# Nanobody variants against a bacterial MutH/Sau3AI domain protein

The target is a bacterial DNA mismatch repair MutH/Type II restriction enzyme Sau3AI domain-containing protein.

Target sequence: MERRDAVQKLSTIAGQDLRELASEYEVTVFKQGGGKNKGWAGHVLERHLELPINSAQAPNFGSWELKTVPLKYLKNGDLKVKETMAVTMIDPYNVERTDFEDSHLLTKLRRMVVAARIWESQREERSILYCVTTFDLDDPEVYIQVKEDYDLVRETIRTQGFSALTGRMGIYIQPRTKGTGHGSTSRAFYARKSFLEKFIFPQL

Starting nanobody, numbered sequentially rather than by an antibody scheme: QLQLVESGGGLVQAGGSLRLSCTASGSTGNMGWFRQGPGKEREFVAYIFWSDGSTYYADSVKGRFTISRDNAKNTLYLQMNSLKSEDTAVYYCAARYLDDPNTTVWGKGTRVTVSS

A model of the two together, with the target as the first chain:
């Protein structure tokens, strides 16, 4: 599916409640035992793009990436990005030996469709699809900074080891622990809230 | 306090060549060239990364301009070939501090005028 066709299809449900679509598309929002399926909103959008008669397939977009970002209203009425956006996992063996130009990070950030949804509460009884936008990593100054952020992580892994990564690293892209468990050793590259607000949702 | 001094600007005919230099007063991290044409915002031209020596170019100059650096002299170069009138601008050298890569220092610029 071409990116522009996906944007067109997703835009038909802008303003709709993703919780209602989750029920319609049979996407589980809360697991048995009450835990939230953190990918639920993304799965709703994937279902909408692939509305199969027989079965769902995992989407393979090839040249672009679909991301979902929660927004929240502050007490003063301002709409802001709720959290950082996971971009890709950090495999320390791969990152140590891979230049940015060949990295998974660049591959995923190069071309994206980013869907913003309204997060109202932890119960997520309603979540309106606010907007669908695109991002291209084609501004040279943004590209340079993302590469600098990647190179810092790479050099830290090479000289100090994977455990030396901290969330203070990087101006736009930071390494952070990914996962739900205490003592998780998994880390991913995350786009900071300021990056999302500046370059993906500048209208906010 | 790091200082950057550009030189090598001037008047050149379209299709001609020019070499810009930028001498740093001390060690630098990543370095690059930016330019500001008449009535335009400052724009990226070329960049060189300290970590691996890799280079990155704006599409408008790719294949015509070459960035390089001489670490022994703390000097950054921009070789500009096949110059066009659109390349007319003040060219600025920029550098990151080696030990503070979030801070950028700018030179005062050198003017390049390309006549037809």
């Amino acid at each position: 599916m071409e990116r522009r066709d996906a944007v067109q299809k997703l835009s038909t449900i802008a303003g709709q409640d993703l919780r209602e679509l989750a029920s319609e598309y049979e996407v589980t929002v809360f697991k048995q035992g009450g835990g939230k399926n953190k990918g639920w909103a993304g799965h709703v959008l994937e279902r909408h793009l692939e509305l199969p008669i027989n079965s769902a397939q995992a989407p393979n977009f090839g040249s672009w990436e679909l991301k979902t970002v929660p927004l929240k209203y502050l007490k003063n009425g301002d709409l802001k990005v709720k959290e950082t956006m996971a971009v890709t996992m950090i495999d320390p063996y791969n990152v140590e030996r891979t230049d940015f130009e060949d990295s998974h990070l660049l591959t995923k950030l190069r071309r994206m469709v980013v869907a913003a949804r309204i997060w109202e509460s932890q119960r997520e009884e309603r979540s309106i699809l606010y907007c669908v936008t695109t991002f291209d990593l084609d501004d040279p100054e943004v590209y340079i900074q993302v590469k600098e952020d990647y190179d810092l992580v790479r050099e830290t892994i090479r000289t100090q080891g994977f455990s030396a990564l901290t969330g203070r690293m990087g101006i736009y892209i930071q390494p952070r622990t990914k996962g739900t468990g205490h003592g998780s050793t998994s880390r991913a590259f995350y786009a900071r809230k300021s990056f999302l607000e500046k370059f993906i949702f500048p209208q906010l | 306090q790091l200082q950057l001094v550009e030189s090598g600007g001037g008047l050149v005919q379209a299709g001609g060549s020019l070499r810009l230099s930028c001498t740093a007063s001390g060690s630098t991290g990543n370095m690059g060239w930016f330019r500001q044409g008449p009535g335009k915002e400052r724009e990226f031209v070329a960049y060189i990364f300290w970590s691996d020596g890799s280079t990155y170019y704006a599409d408008s100059v790719k294949g015509r301009f070459t960035i390089s650096r001489d670490n022994a002299k703390n000097t950054l170069y921009l070789q500009m070939n096949s110059l066009k009138s659109e390349d007319t601008a003040v060219y600025y050298c920029a550098a990151r501090y080696l030990d503070d890569p979030n801070t950028t220092v700018w030179g005062k610029g050198t003017r390049v005028t390309v006549s037809s």

All structures and binding effects described here come from computation, and none has been measured.

## The interface rim and the CDR3 loop

Problem: Is binding predicted to be tighter or looser after S51M/Y56W in the binder?

Solution: Looser, so the starting design remains the baseline. Its Ser51 hydrogen-bonds to target Asp151, and its Tyr56 rests against target Pro140, Tyr143 and Ile144. The variant cannot be placed reliably on the target. Methionine lacks serine's hydroxyl and tryptophan needs more room than tyrosine, so either substitution could be responsible.

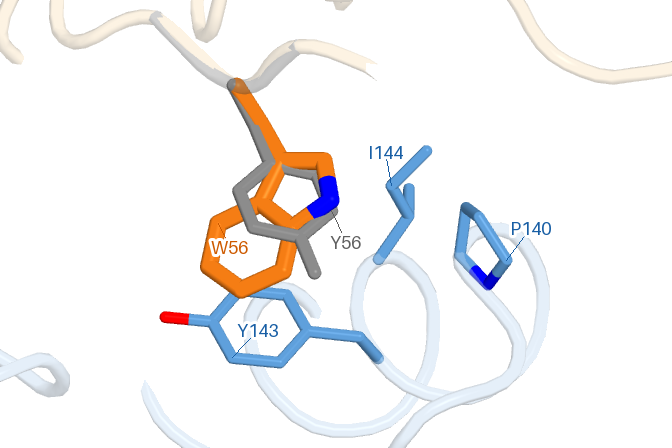
Y56W overlaid on the baseline pose, with the old side chain gray, the new one orange, and target Pro140, Tyr143 and Ile144 blue. Here and below, any dashes link polar atoms that lie close in one sampled model; the discussion ignores those that don't recur across predictions.

Problem: How does D99P change predicted binding?

Solution: It boosts it greatly, and this variant becomes the baseline. Binder position 99, in CDR3, makes no steady target contact as either residue. Elsewhere, binder Ser54 gains a hydrogen bond to target Lys147, and binder Tyr56 gains bonds to target Glu101 and Lys147. The binder also loses the Ser51 bond to target Asp151, along with the packing of Asn30 against target Glu148 and of Phe34 against target Glu141. Proline may help indirectly, by stiffening the loop or by removing a negative charge near an acidic surface.

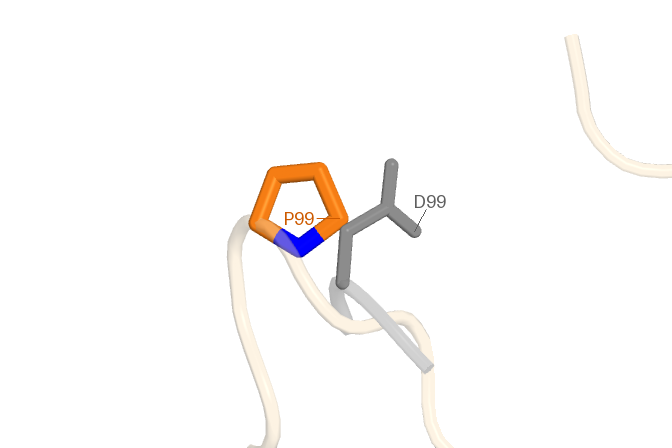
D99P, with no target residue close enough to draw.

Problem: What does Y56W alone do to recognition of the target?

Solution: Predicted recognition suffers badly. In the baseline, binder Tyr56 hydrogen-bonds to target Glu101 and Lys147 and lies against Tyr143 and Ile144. No dependable binding arrangement emerges with tryptophan, whose double ring may be too bulky here.

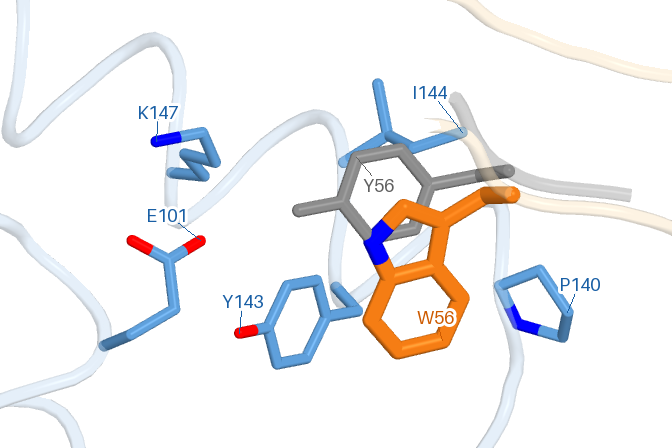
Y56W with target Glu101, Pro140, Tyr143, Ile144 and Lys147.

## Around target Lys147 and Glu148

Problem: Does Y47S/D52L leave binding unchanged?

Solution: No, predicted binding drops steeply. Binder Tyr47 sits against target Ile144 and Glu148 and hydrogen-bonds to the latter. Binder Asp52 forms a salt bridge with target Lys147, though it also lies near the like-charged target Glu101. The variant's contacts are uncertain, but it gives up both a ring and a charge, and either loss could matter.

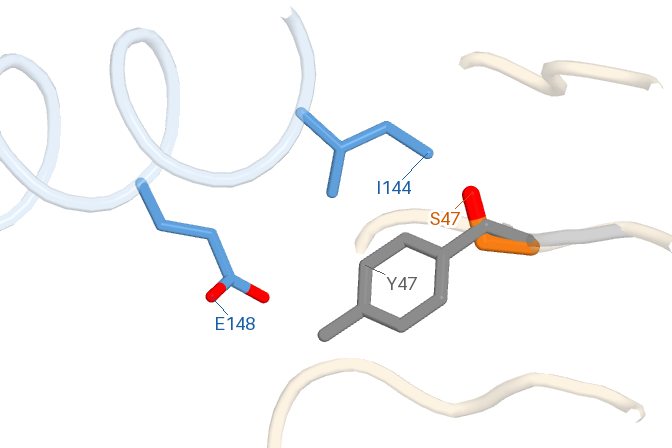
Y47S overlaid on the baseline pose, with target Ile144 and Glu148.

Problem: Should we expect a tighter or looser hold after S54G/R96Y?

Solution: Much looser, by prediction. Binder Ser54 hydrogen-bonds to target Lys147, while binder Arg96 hydrogen-bonds to target Gln145 and lies against Glu148 in a salt bridge. The variant finds no convincing fit. Glycine has no hydroxyl and tyrosine no positive charge, and their effects cannot be separated here.

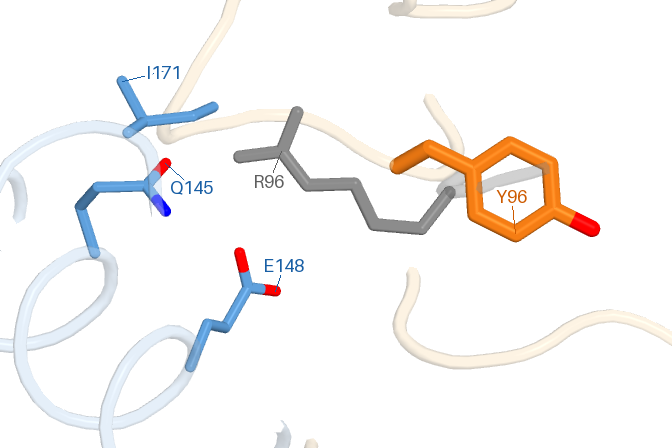
R96Y overlaid on the baseline pose, with target Gln145, Glu148 and Ile171.

Problem: Briefly, how does Y47R affect binding?

Solution: It severely erodes modelled binding. Binder Tyr47 offers a ring to target Ile144 and a hydrogen bond to Glu148. Arginine could in principle pair with that glutamate, yet no reliable complex results. A flexible, charged chain is probably a poor replacement for a ring beside isoleucine.

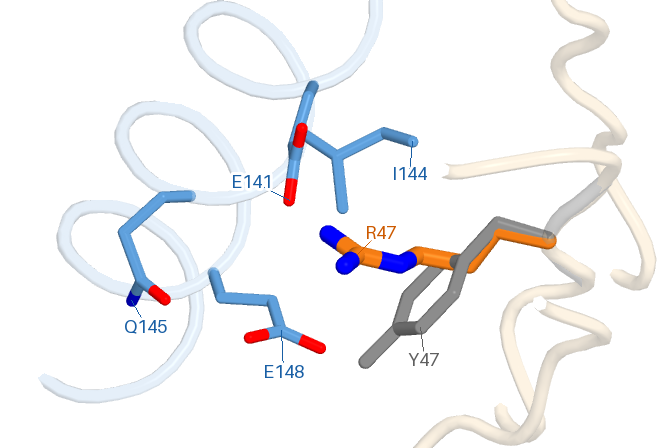
Y47R overlaid on the baseline pose, with target Glu141, Ile144, Gln145 and Glu148.

Problem: How well does the binder recognise its target after N30R/S54W?

Solution: Far less well, in the prediction. Binder Asn30 and Ser54 hydrogen-bond to target Glu148 and Lys147, respectively. Both substitutions replace a small polar side chain with a large one, so crowding is plausible, although the variant's placement is too uncertain to show it.

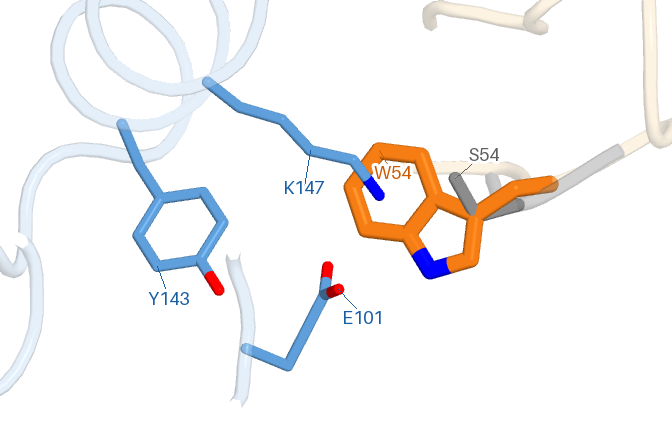
S54W overlaid on the baseline pose, with target Glu101, Tyr143 and Lys147.

## CDR3 and the face of the target helix

Problem: Is binding the same after N30V/N102V?

Solution: No, computed binding falls sharply. Binder Asn30 hydrogen-bonds to target Glu148, whereas binder Asn102 only grazes target Arg168, Gly170 and Ile171. Valine's side chain cannot hydrogen-bond, which suggests a cost at position 30. With paired substitutions and no trustworthy structure, position 102 may also share the blame.

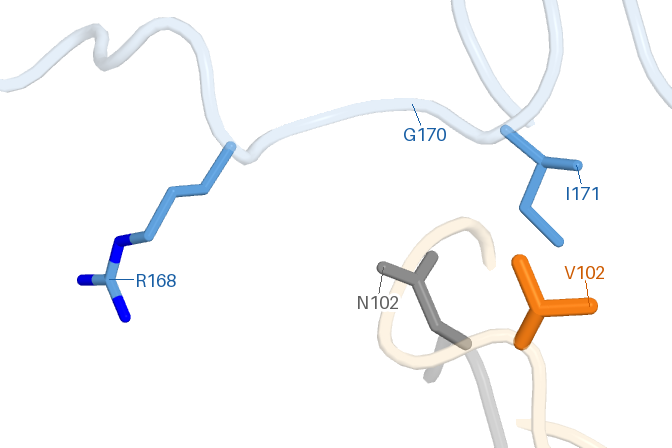
N102V overlaid on the baseline pose, with target Arg168, Gly170 and Ile171.

Problem: Tighter or looser binding after P99I/T104V?

Solution: Binding is predicted to be far looser. Neither Pro99 nor Thr104 of the binder touches the target steadily, and the variant has no well-defined placement, so contacts do not explain the result. A change in the shape of CDR3 is one possibility.

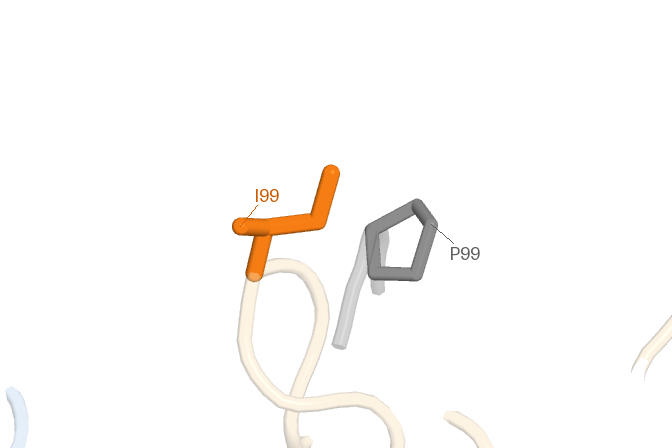
P99I overlaid on the baseline pose, with no target residue near enough to draw.

Problem: In short, what does Y47T do to binding?

Solution: It greatly weakens predicted binding. Threonine keeps a hydroxyl but is probably too short to reach target Glu148 and cover Ile144 as binder Tyr47 does. Its own contacts cannot be assigned with confidence. Together with Y47R, this suggests that the ring's size and shape matter.

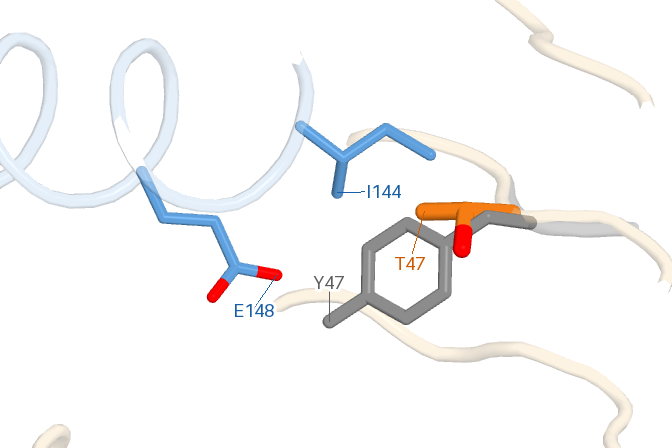
Y47T with target Ile144 and Glu148.

Problem: How does R96K/N102G affect recognition?

Solution: Modelled recognition suffers. Binder Lys96 keeps arginine's packing and salt bridge with target Glu148 but lacks its hydrogen bond to target Gln145. Binder Gly102 loses asparagine's light touch on target Arg168, Gly170 and Ile171, and may make the loop more flexible. This variant alone cannot tell those effects apart.

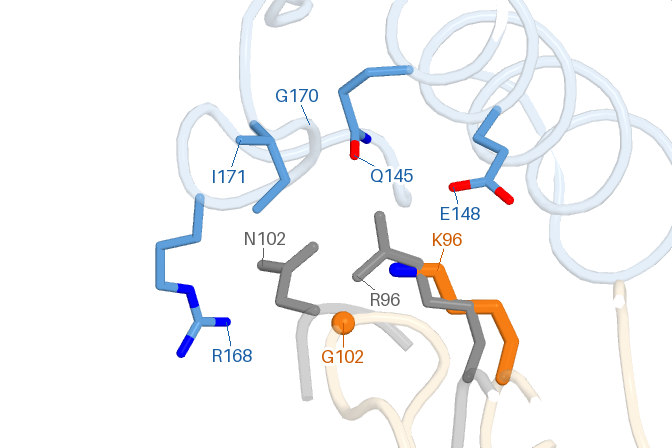
R96K/N102G with target Gln145, Glu148, Arg168, Gly170 and Ile171.

Problem: Does F49D leave binding as it is?

Solution: No, predicted binding goes far down. Binder Phe49 lies across target Ile144, Lys147 and Glu148, and the variant yields no credible complex. Aspartate would remove a broad nonpolar surface and bring negative charge near target Glu148, both likely penalties.

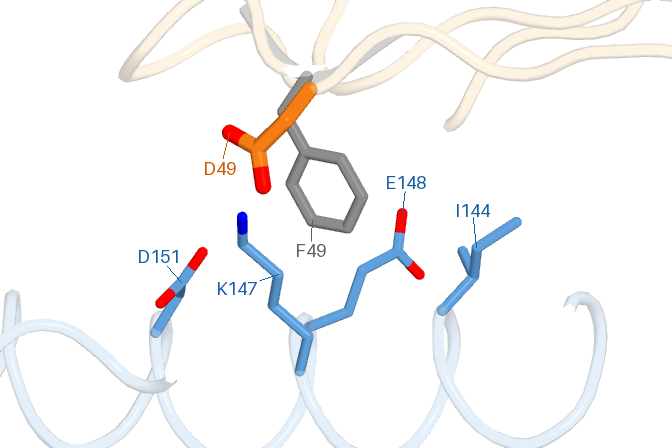
F49D overlaid on the baseline pose, with target Ile144, Lys147, Glu148 and Asp151.

Problem: Does R96K alone tighten or loosen predicted binding?

Solution: Neither, really, and the baseline keeps Arg96. Here lysine reproduces the hydrogen bond to target Gln145 as well as the packing and salt bridge with Glu148. Either long, positive side chain seems to serve. This points to N102G as the liability in R96K/N102G, at least when lysine accompanies it.

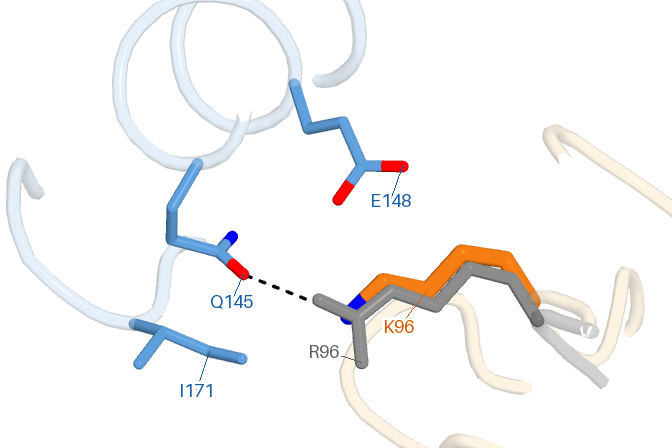
R96K with target Gln145, Glu148 and Ile171.

Problem: Put briefly, how does F49Y/R96H change binding?

Solution: It erodes computed binding heavily. Tyrosine adds a hydroxyl to the binder ring that covers target Ile144, Lys147 and Glu148. Histidine is shorter than arginine and usually neutral, so it is unlikely to keep the salt bridge to target Glu148. The variant's geometry is unresolved, and either substitution could account for the decline.

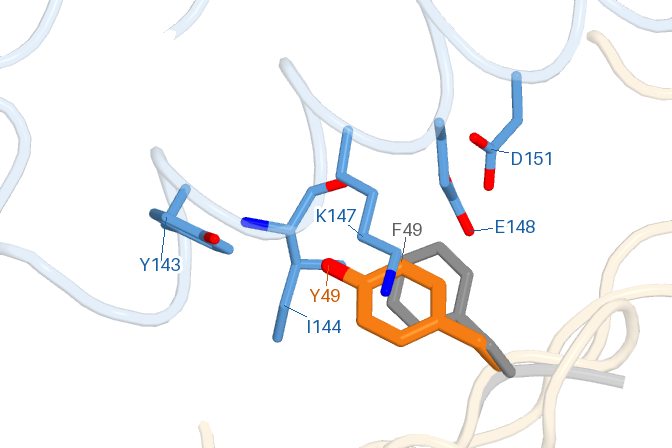
F49Y overlaid on the baseline pose, with target Tyr143, Ile144, Lys147, Glu148 and Asp151.

## Along the target helix from Tyr143 to Leu152

Problem: What effect does Y56Q/Y97P have on recognition?

Solution: Predicted recognition improves, and both substitutions join D99P in the baseline. Binder Gln56 still rests against target Tyr143 and Ile144, without tyrosine's hydrogen bonds to Glu101 and Lys147. Binder position 97 has no steady target contact before or after.

Elsewhere in the binder, Pro99 now meets target Leu152, Asp52 comes near the like-charged target Asp99, Phe49 loses contact with target Glu148, and Ser54 loses its bond to target Lys147. These mixed changes do not readily explain the gain. Pro97 may reshape CDR3 favorably, but neither substitution is tested alone.

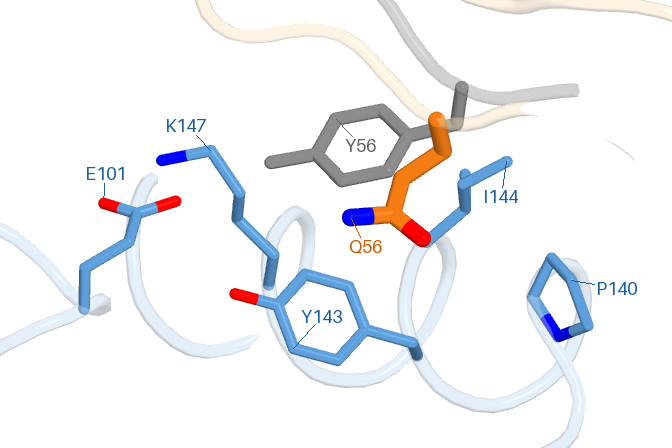
Y56Q with target Glu101, Pro140, Tyr143, Ile144 and Lys147.

Problem: Is binding unaffected by F49Q?

Solution: No, it is predicted to fall a long way. In this baseline, binder Phe49 leans on target Ile144 and Lys147, while the glutamine variant cannot be positioned with confidence. Because glutamine is neutral, losing the hydrophobic ring is a likelier common explanation for F49Q and F49D than charge alone.

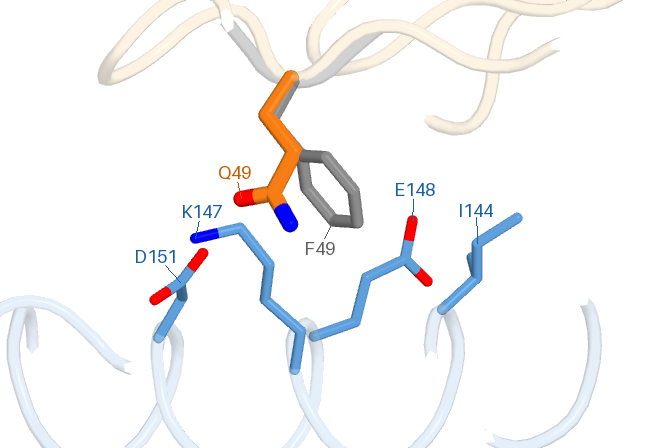
F49Q overlaid on the baseline pose, with target Ile144, Lys147, Glu148 and Asp151.

Problem: Is the hold tighter or looser with N30F?

Solution: Much looser, as modelled. Binder Asn30 hydrogen-bonds to target Glu148, and the variant's contacts remain unclear. Phenylalanine cannot supply that bond, and its bulky nonpolar ring probably suits this acidic patch poorly.

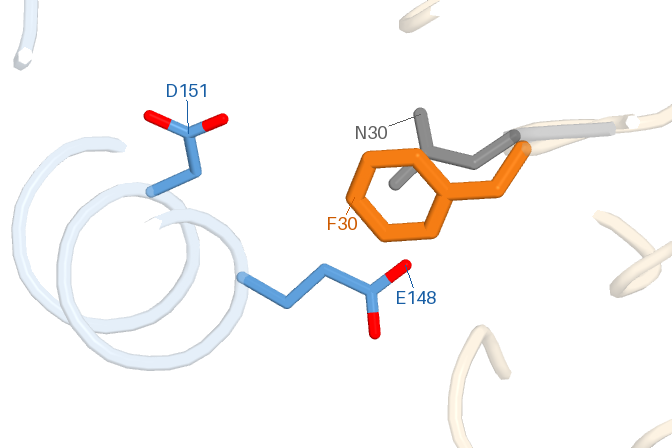
N30F overlaid on the baseline pose, with target Glu148 and Asp151.

## The whole interface

The best design carries Y56Q/Y97P/D99P. It ranks far above the start in predicted binding, and its interface is modelled with moderate confidence.

Final sequence: QLQLVESGGGLVQAGGSLRLSCTASGSTGNMGWFRQGPGKEREFVAYIFWSDGSTQYADSVKGRFTISRDNAKNTLYLQMNSLKSEDTAVYYCAARPLPDPNTTVWGKGTRVTVSS

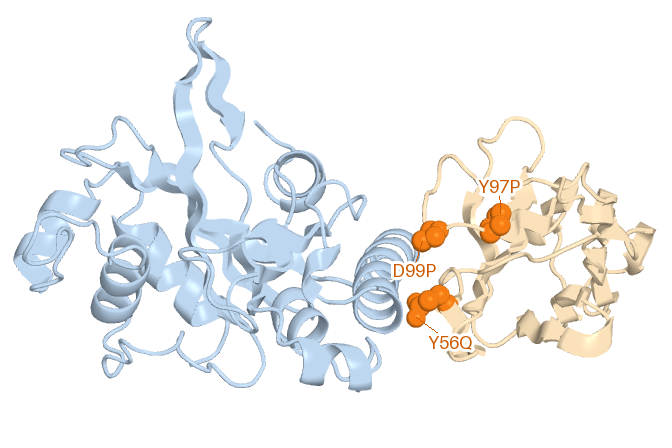
The final complex, with the target pale blue, the binder pale orange and the Y56Q/Y97P/D99P side chains as orange spheres.

The predictions favor a binder that covers target Ile144 with aromatic side chains and pairs with the charges on the same helix. The binder's Phe44, Tyr47 and Phe49 provide that cover, although Phe44 is never varied. Target Glu148 takes hydrogen bonds from binder Asn30 and Tyr47 and a salt bridge from position 96, where arginine and lysine perform about equally. Binder Asp52 pairs with target Lys147, though its contribution is not isolated.

Around this core, the predictions favor proline at binder position 99, and Gln56 together with Pro97, so residues with little direct contact deserve attention too. They disfavor replacing the rings at 47 and 49 with nonaromatic polar or charged side chains, placing phenylalanine at 30, or enlarging 56 to tryptophan. Paired substitutions suggest, less firmly, keeping a positive charge at 96 and avoiding glycine at 102.